# Helices on a sheet: refining a minibinder for an N-acetyltransferase

The surface this binder covered was a stretch of β-strands and adjoining loops on an N-acetyltransferase from Muribaculaceae, with hydrophobic, polar and charged side chains lying close together. The 78-residue minibinder rested on it through helices 1 and 4. All the structures and binding effects described here were computed rather than measured.

Target sequence: MIIQEQKWANHTRILIVDEYASVQLEIFDKPQFGSLNITAFIYNLWTDPDHRRKGYAKRMLAAAEREAASHGQSSVFLDWNLKDTPQAIREWYMRNGYAEVGFNSTGDYSRLKKELNTTKR

Starting binder: LLRIVRQIFHAAVMDVFPDSKKKRKEAFAKVDEILEKNKGDIRKGVEEVFAYLEEAGKDDKEAKEFLKVYREFLERLL

In silico complex, binder last:
């Protein structure tokens, strides 16, 4: 698993990649998207079509969540495509601790939030 | 190594073509074709994929910035 960080003008982009899956994470310097105060956004979660349902997506999602936590984030957000994605994928995110909190600006995506574990010892 | 490079380019395709599933699907296939054709010379394959992506994104400032980032990443990796 390779993690590549790139600093942009007002945010940090993080690529997490292995042989069969990838995910990207944006960490914004300032809150985004109005009242939700989004500073950490997960996107482009992808698994090789020939290796689906083997836990790669879950491992990538967990890795993105750990990276967000290591950058001081208390929650992460993501959008899932209402028209291109099966309902089972929405339910999969729910089982992984995500809750629906709204829609993106165009209404084409459902917006999900997960609170990250901040109980440190 | 070749599988990791492929996945990195698939991520690049998603950044270069954020608004078209059709263009992303075409680009994924082209990336895979170029890398397979050059599996004996991964550096040549990488340059050919960048030639393809840079031409496809030449009129898009954000795509060009993404491709610069991915080029630097792959140069460091290889």
């Amino acid at each position: 698993m390779i993690i590549q960080e790139q600093k942009w003008a007002n945010h940090t982009r993080i690529l997490i990649v292995d042989e069969y899956a990838s995910v990207q994470l944006e960490i914004f310097d300032k809150p985004q998207f109005g009242s939700l105060n989004i500073t950490a956004f997960i996107y482009n979660l992808w698994t090789d079509p020939d290796h689906r349902r083997k836990g790669y997506a879950k491992r990538m999602l967990a890795a993105a969540e750990r990276e967000a936590a290591s950058h001081g984030q208390s929650s992460v957000f993501l959008d899932w495509n209402l028209k291109d994605t099966p309902q089972a994928i929405r339910e999969w995110y729910m089982r992984n601790g995500y809750a629906e909190v709204g829609f993106n600006s165009t209404g084409d995506y459902s917006r999900l939030k997960k609170e990250l574990n901040t109980t440190k010892r | 190594l070749l599988r990791i490079v492929r996945q990195i380019f698939h991520a690049a395709v998603m950044d270069v073509f954020p608004d078209s599933k059709k263009k992303r699907k075409e680009a994924f296939a082209k990336v895979d074709e170029i890398l397979e054709k050059n599996k004996g010379d991964i550096r040549k394959g990488v340059e050919e994929v960048f030639a393809y992506l840079e031409e496809a994104g030449k009129d898009d400032k954000e795509a060009k910035e993404f491709l610069k980032v991915y080029r630097e990443f792959l140069e460091r990796l290889l």

Each step modified the working design, meaning the best one up to that point. Target residues are labelled as such, and all others belong to the binder.

## Helix 4 on the strands, helix 1 by the loops

Step 1 tried E65F/F73N in helix 4, where E65 lay against target W8 and F73 covered target I2 and Q4. The pair was predicted to impair binding and was dropped. F65 still met the tryptophan, while N73 hydrogen-bonded to target Q4 and Q6 but left target I2. The new polar bonds may not have repaid the loss of hydrophobic cover.

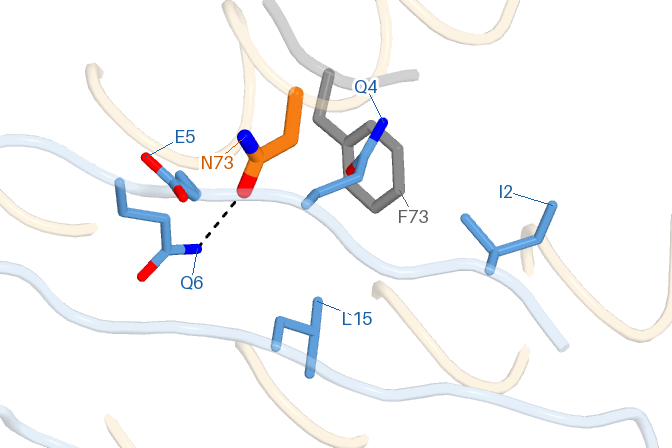
F73N near target I2, Q4 and Q6, with the old side chain gray, the new one orange and target residues blue. In every panel, a dashed line is a polar contact in that particular model; the text follows the consensus of the predictions, so the two can differ.

In step 2, R6E/E65P replaced an arginine salt-bridged to target D48 and the glutamate beside target W8. By the model, this variant was less likely to bind. E6 found no lasting partner, although P65 stayed on the tryptophan. A negative charge near an acidic loop and a proline within a helix were both plausible costs.

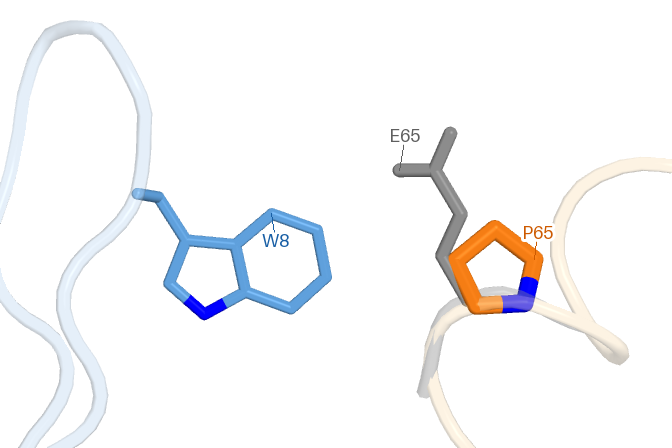
E65P beside target W8.

Step 3, H10D/F28W, changed a histidine resting on target W46 and a helix 2 residue with no regular target contact. Predicted binding suffered. D10 only grazed the tryptophan, and R6 lost its salt bridge to target D48. Aspartate, short and charged, was probably a poor cover for an indole ring.

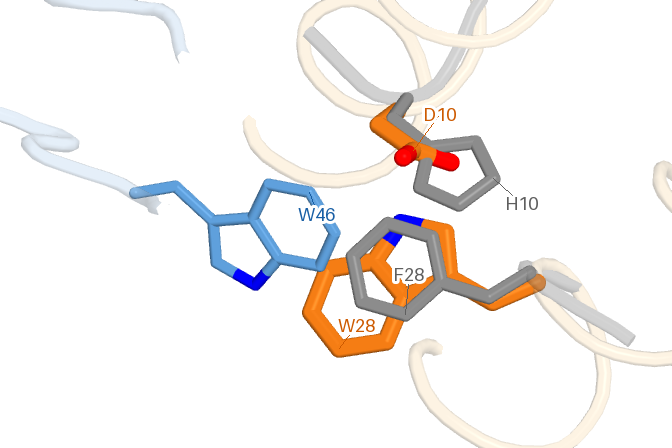
H10D/F28W, shown with target W46.

Step 4 combined R6D/Q7E. R6 had paired with target D48, and Q7 had nestled among target V17, E19, Y20 and W46. The result was far less likely to bind, by the model, and could not be placed reliably enough to read its contacts. Repulsion between the added carboxylates and target D18, E19 and D48 was a reasonable suspicion.

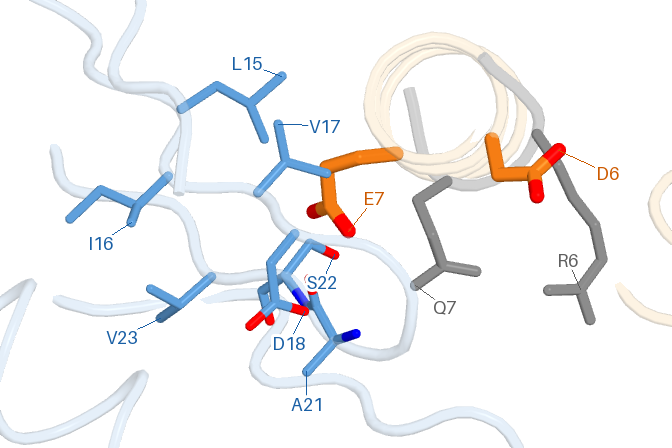
R6D/Q7E laid onto the earlier design's pose, near target V17, D18 and A21.

## Around the target's tryptophans

With the starting sequence still the working design, step 5 introduced E62R/F66I. E62 had brushed target R13, and F66 had leaned on target W8 and R13. Predicted binding hardly changed, so neither substitution was kept. R62 had no stable contact and I66 only skimmed the old partners, but D15 gained a salt bridge to target R13 and V69 reached target W8, perhaps compensating.

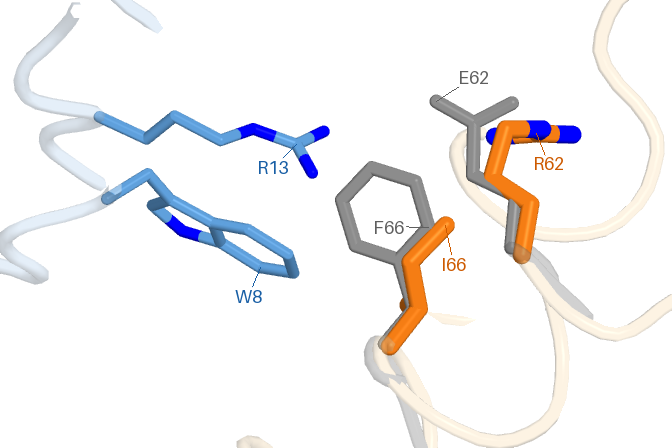
E62R/F66I with target W8 and R13.

Step 6, H10Y/F66Q, altered the histidine on target W46 and the phenylalanine on target W8 and R13. The model found this version about as likely to bind, and it was set aside. Y10 kept its tryptophan contact, Q66 made only glancing ones, and V69 again met target W8. An aromatic ring at position 66 appeared dispensable.

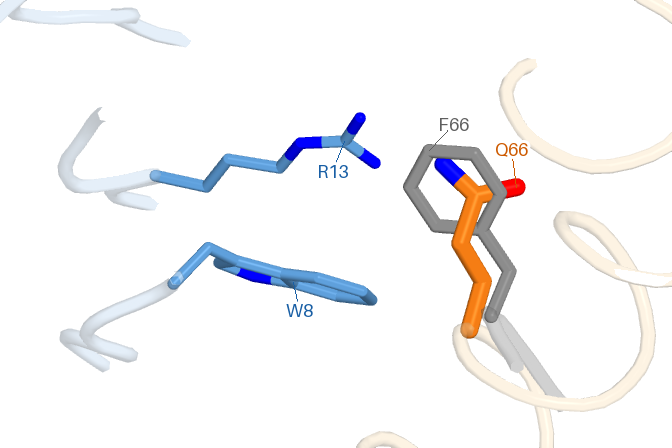
F66Q next to target W8 and R13.

## The edges of the interface

F28L/L77H, in step 7, involved a phenylalanine with no steady target partner and a leucine just within reach of target I2. These substitutions were predicted to impair binding. H77 actually made fuller contact with the isoleucine and L28 remained unengaged, so the contacts did not explain the result.

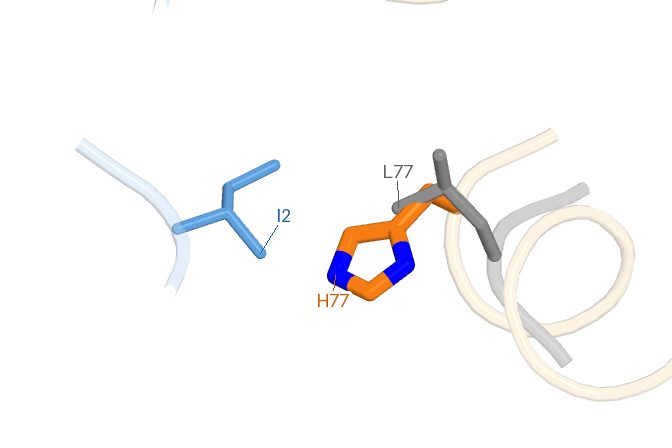
L77H beside target I2.

Step 8 made the conservative pair R3K/F66Y, at residues lying on target E19 and Y20 and on target W8 and R13, respectively. The modelled likelihood of binding stayed level, and the working design stood. Both residues kept their partners, K3 hydrogen-bonded to target Y20, and D15 paired with target R13. Such polar contacts may gain little when they compete with water.

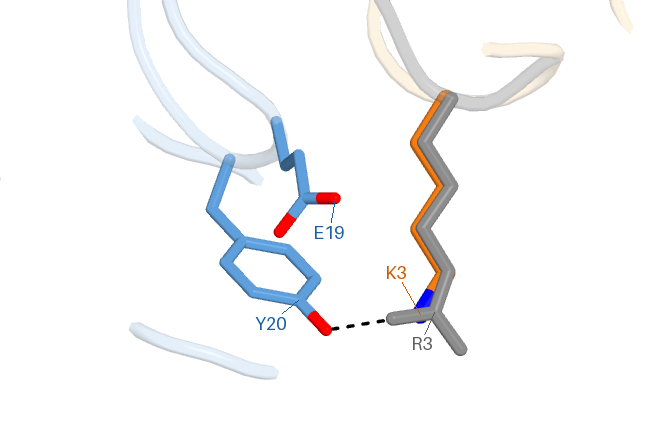
R3K against target E19 and Y20.

In step 9, R6K/F28W exchanged the arginine paired with target D48 and enlarged the noncontacting residue in helix 2. This was predicted neither to improve nor to impair binding, and was not retained. K6 failed to hold the salt bridge, W28 stayed off the target, and H10 gained a hydrogen bond to target W46. The bridge therefore looked optional, suggesting that its loss alone did not account for the earlier declines.

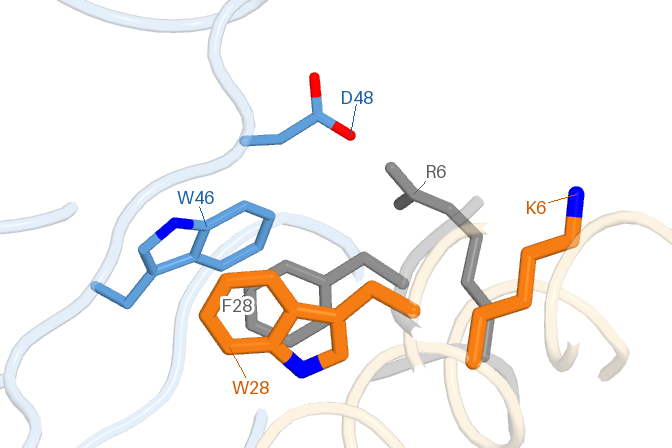
R6K/F28W, shown with target W46 and D48.

Step 10 tested H10M/F73L, removing the rings that covered target W46 and target I2 and Q4. Binding was about equally likely by the model, so the starting sequence remained in place. M10 held the tryptophan, while L73 kept only target Q4. Q7 and A11 lost contact with target V17 and L15, respectively, but L77 took over target I2 and D15 bridged to target R13. The gains and losses may have cancelled.

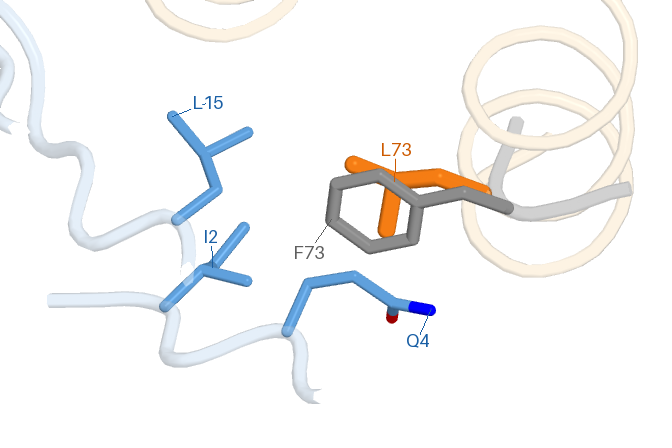
F73L among target I2, Q4 and L15.

## The middle of helix 1

Step 11 was Q7T/M14L. Q7 had touched target V17, E19, Y20 and W46, and M14 had rested on target N44. The pair was predicted to improve binding and entered the working design.

T7 fitted against target V17, A21 and W46 and hydrogen-bonded to the backbone of target E19. L14 retained target N44 and added target W46. Elsewhere, D15 gained a salt bridge to target R13 and a hydrogen bond to target N44, F73 reached target V17, and I4 left target E19. Threonine's compact methyl and hydroxyl plausibly suited a spot offering both nonpolar side chains and exposed backbone, while leucine extended the cover over the tryptophan. Neither substitution was tested alone.

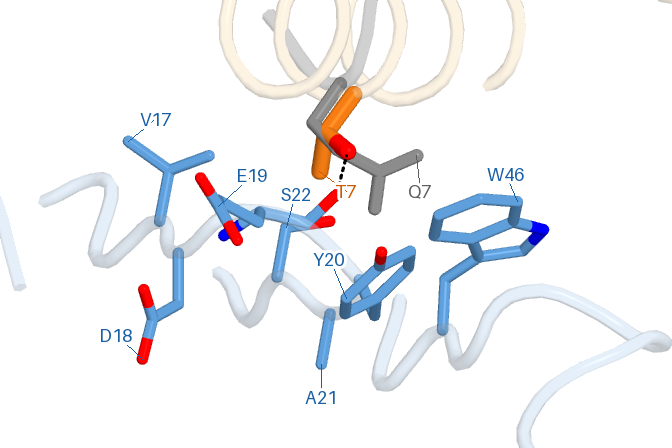
Q7T surrounded by target V17, E19, A21 and W46.

On that background, step 12 applied H10D/E65V to the residues lying on target W46 and W8. The model rated the variant less likely to bind. Both tryptophan contacts survived and R3 and I4 gained contacts with target E19, but R6 lost its salt bridge and F73 left target V17. D10 also sat close to target D48, making charge repulsion a likely contributor, consistent with step 3.

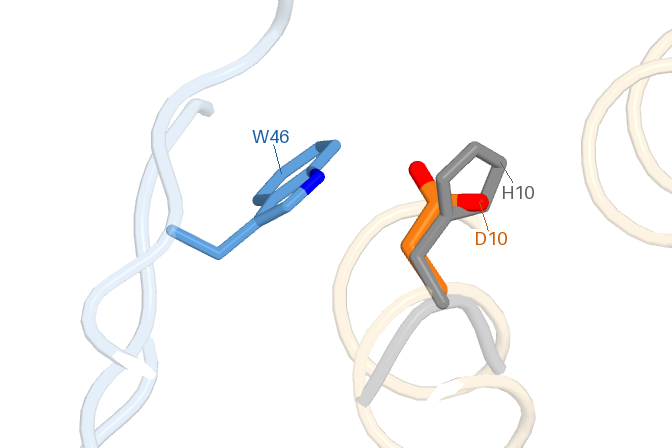
H10D against target W46.

Step 13, T7L/D15Q, replaced the threonine bonded to the backbone of target E19 and the aspartate linked to target R13, Q24 and N44. A large impairment of binding was predicted. L7 touched target V17, E19, Y20, A21 and W46 but had no hydroxyl for the hydrogen bond, and Q15 made only faint contacts. I4, L14 and F73 also lost packing. Removing both polar anchors may have loosened the fit across the interface.

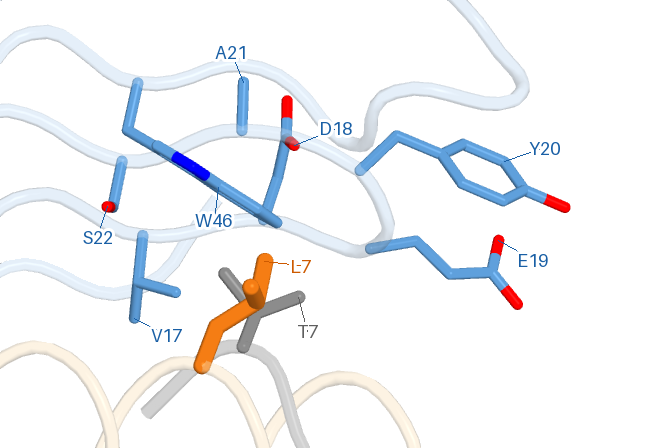
T7L amid target V17, E19, Y20, A21 and W46.

For step 14, T7Y/E65I changed the threonine tucked against target V17, A21 and W46, along with the glutamate on target W8. Binding became far less likely, by the model. No trustworthy placement emerged, so the cause was uncertain, though tyrosine may have been too bulky for the space threonine had occupied.

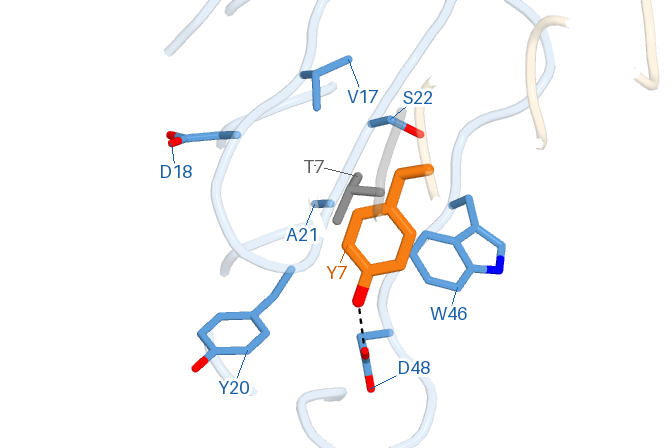
T7Y with target V17, Y20, A21 and W46.

## The sheet-facing side of helix 4

Step 15 brought E65Y/L77A to residues that lay on target W8 and lightly touched target I2, respectively. It was predicted to impair binding severely. Those contacts persisted, while L14 lost target W46 and D15 lost its hydrogen bond to target N44. Nothing at the substituted positions explained so large a drop, although the helix 1 losses hinted at a shift in how the binder sat.

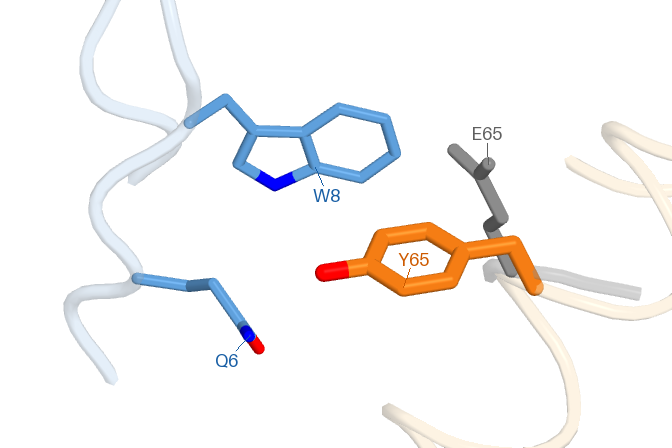
E65Y near target Q6 and W8.

Step 16 paired F66I/Y70F. F66 had contacted target W8 and R13, while Y70 lay on target L15 and hydrogen-bonded to target Q24. This variant was more likely to bind, by the model, and both substitutions were carried forward.

I66 kept target W8, and F70 kept target L15 without the hydrogen bond. Target R13 switched its salt bridge from D15 to E62, and D15 also released target N44. A purely nonpolar ring may have suited the leucine surface better. F66I had been part of a neutral pair in step 5, but that pair had a different background and removed E62, so the gain could not be assigned to Y70F alone.

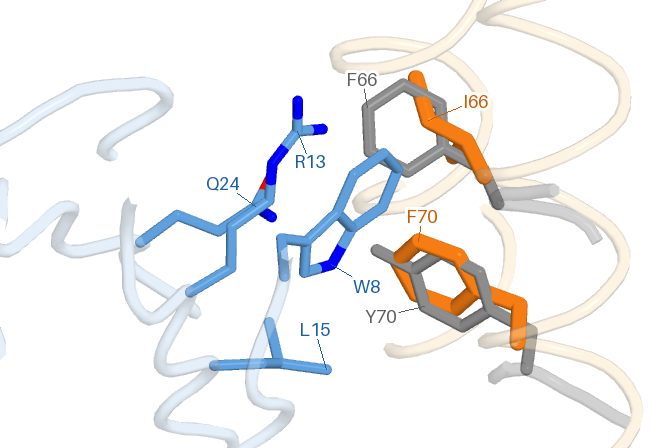
F66I/Y70F with target W8, R13, L15 and Q24.

In step 17, A51Q/V69P changed a helix 3 alanine lacking steady target contact and a valine resting on target Q6. The model made this pair far less likely to bind. Q51 stayed unengaged, and P69 touched target Q6 and W8. Despite some new helix 1 contacts, E65 and I66 both left target W8, and E62 lost its salt bridge. Proline cannot donate a backbone hydrogen bond and probably distorted this part of helix 4.

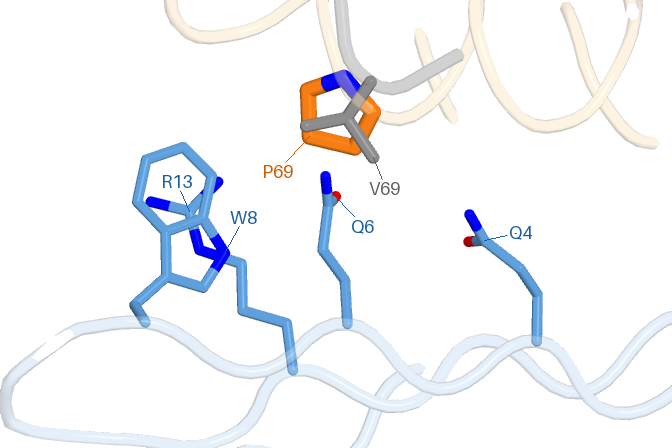
V69P near target Q4, Q6, W8 and R13.

Step 18, H10K/R76S, replaced the histidine on target W46 and an arginine with no consistent target partner. Predicted binding was essentially unchanged, and the pair was not adopted. K10 lay on the tryptophan, S76 remained free of the target, and L77 settled against target I2. Lysine's long hydrocarbon stem presumably stood in for the ring.

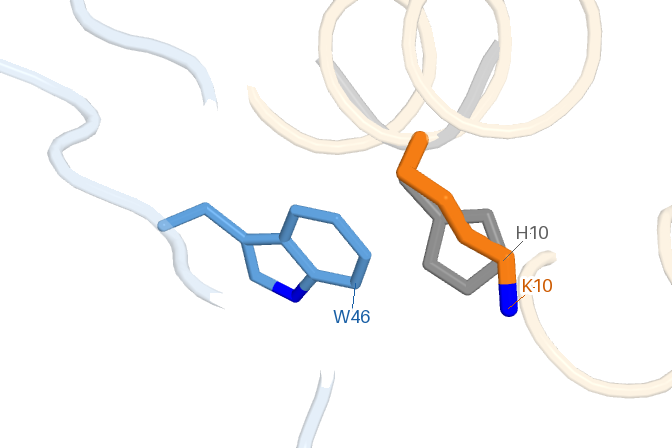
H10K alongside target W46.

## The interface as a whole

The best design overall carried Q7T/M14L/F66I/Y70F. By the model it was far more likely to bind than the starting sequence, and its interface was predicted with confidence.

Final binder: LLRIVRTIFHAAVLDVFPDSKKKRKEAFAKVDEILEKNKGDIRKGVEEVFAYLEEAGKDDKEAKEILKVFREFLERLL

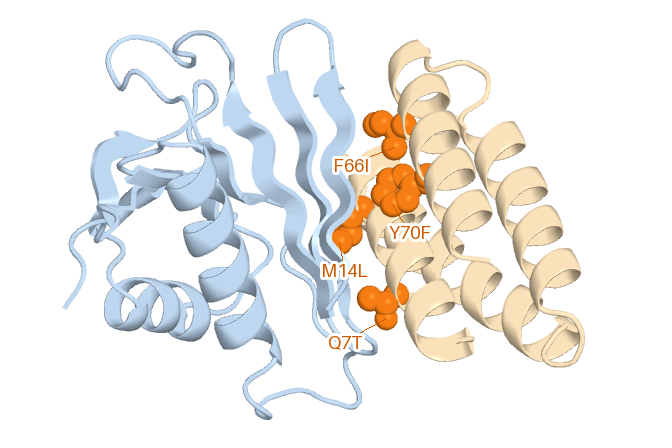
The final complex, with the target pale blue, the binder pale orange and the Q7T/M14L/F66I/Y70F side chains as orange spheres.

On helix 1, the predictions favored a compact hydrogen-bonding threonine at position 7, leucine at 14 over target N44 and W46, and a retained aspartate at 15 bonded to target Q24. Position 10 accepted histidine, tyrosine, methionine or lysine, all able to cover target W46. On helix 4, they favored hydrophobic cover of the strands: I66 on target W8, V69 on target Q6, F70 on target L15, and F73 across target I2, Q4, L15 and V17. E62 supplied a charge partner for target R13.

The predictions went against variants with acids at positions 6, 7 or 10 near the target's acidic loops, leucine or tyrosine at 7, asparagine at 73, or proline in helix 4. Every variant that replaced E65 or L77 also fared worse, without a clear explanation in their own contacts. Because substitutions always came in pairs, these preferences for individual positions remained inferences.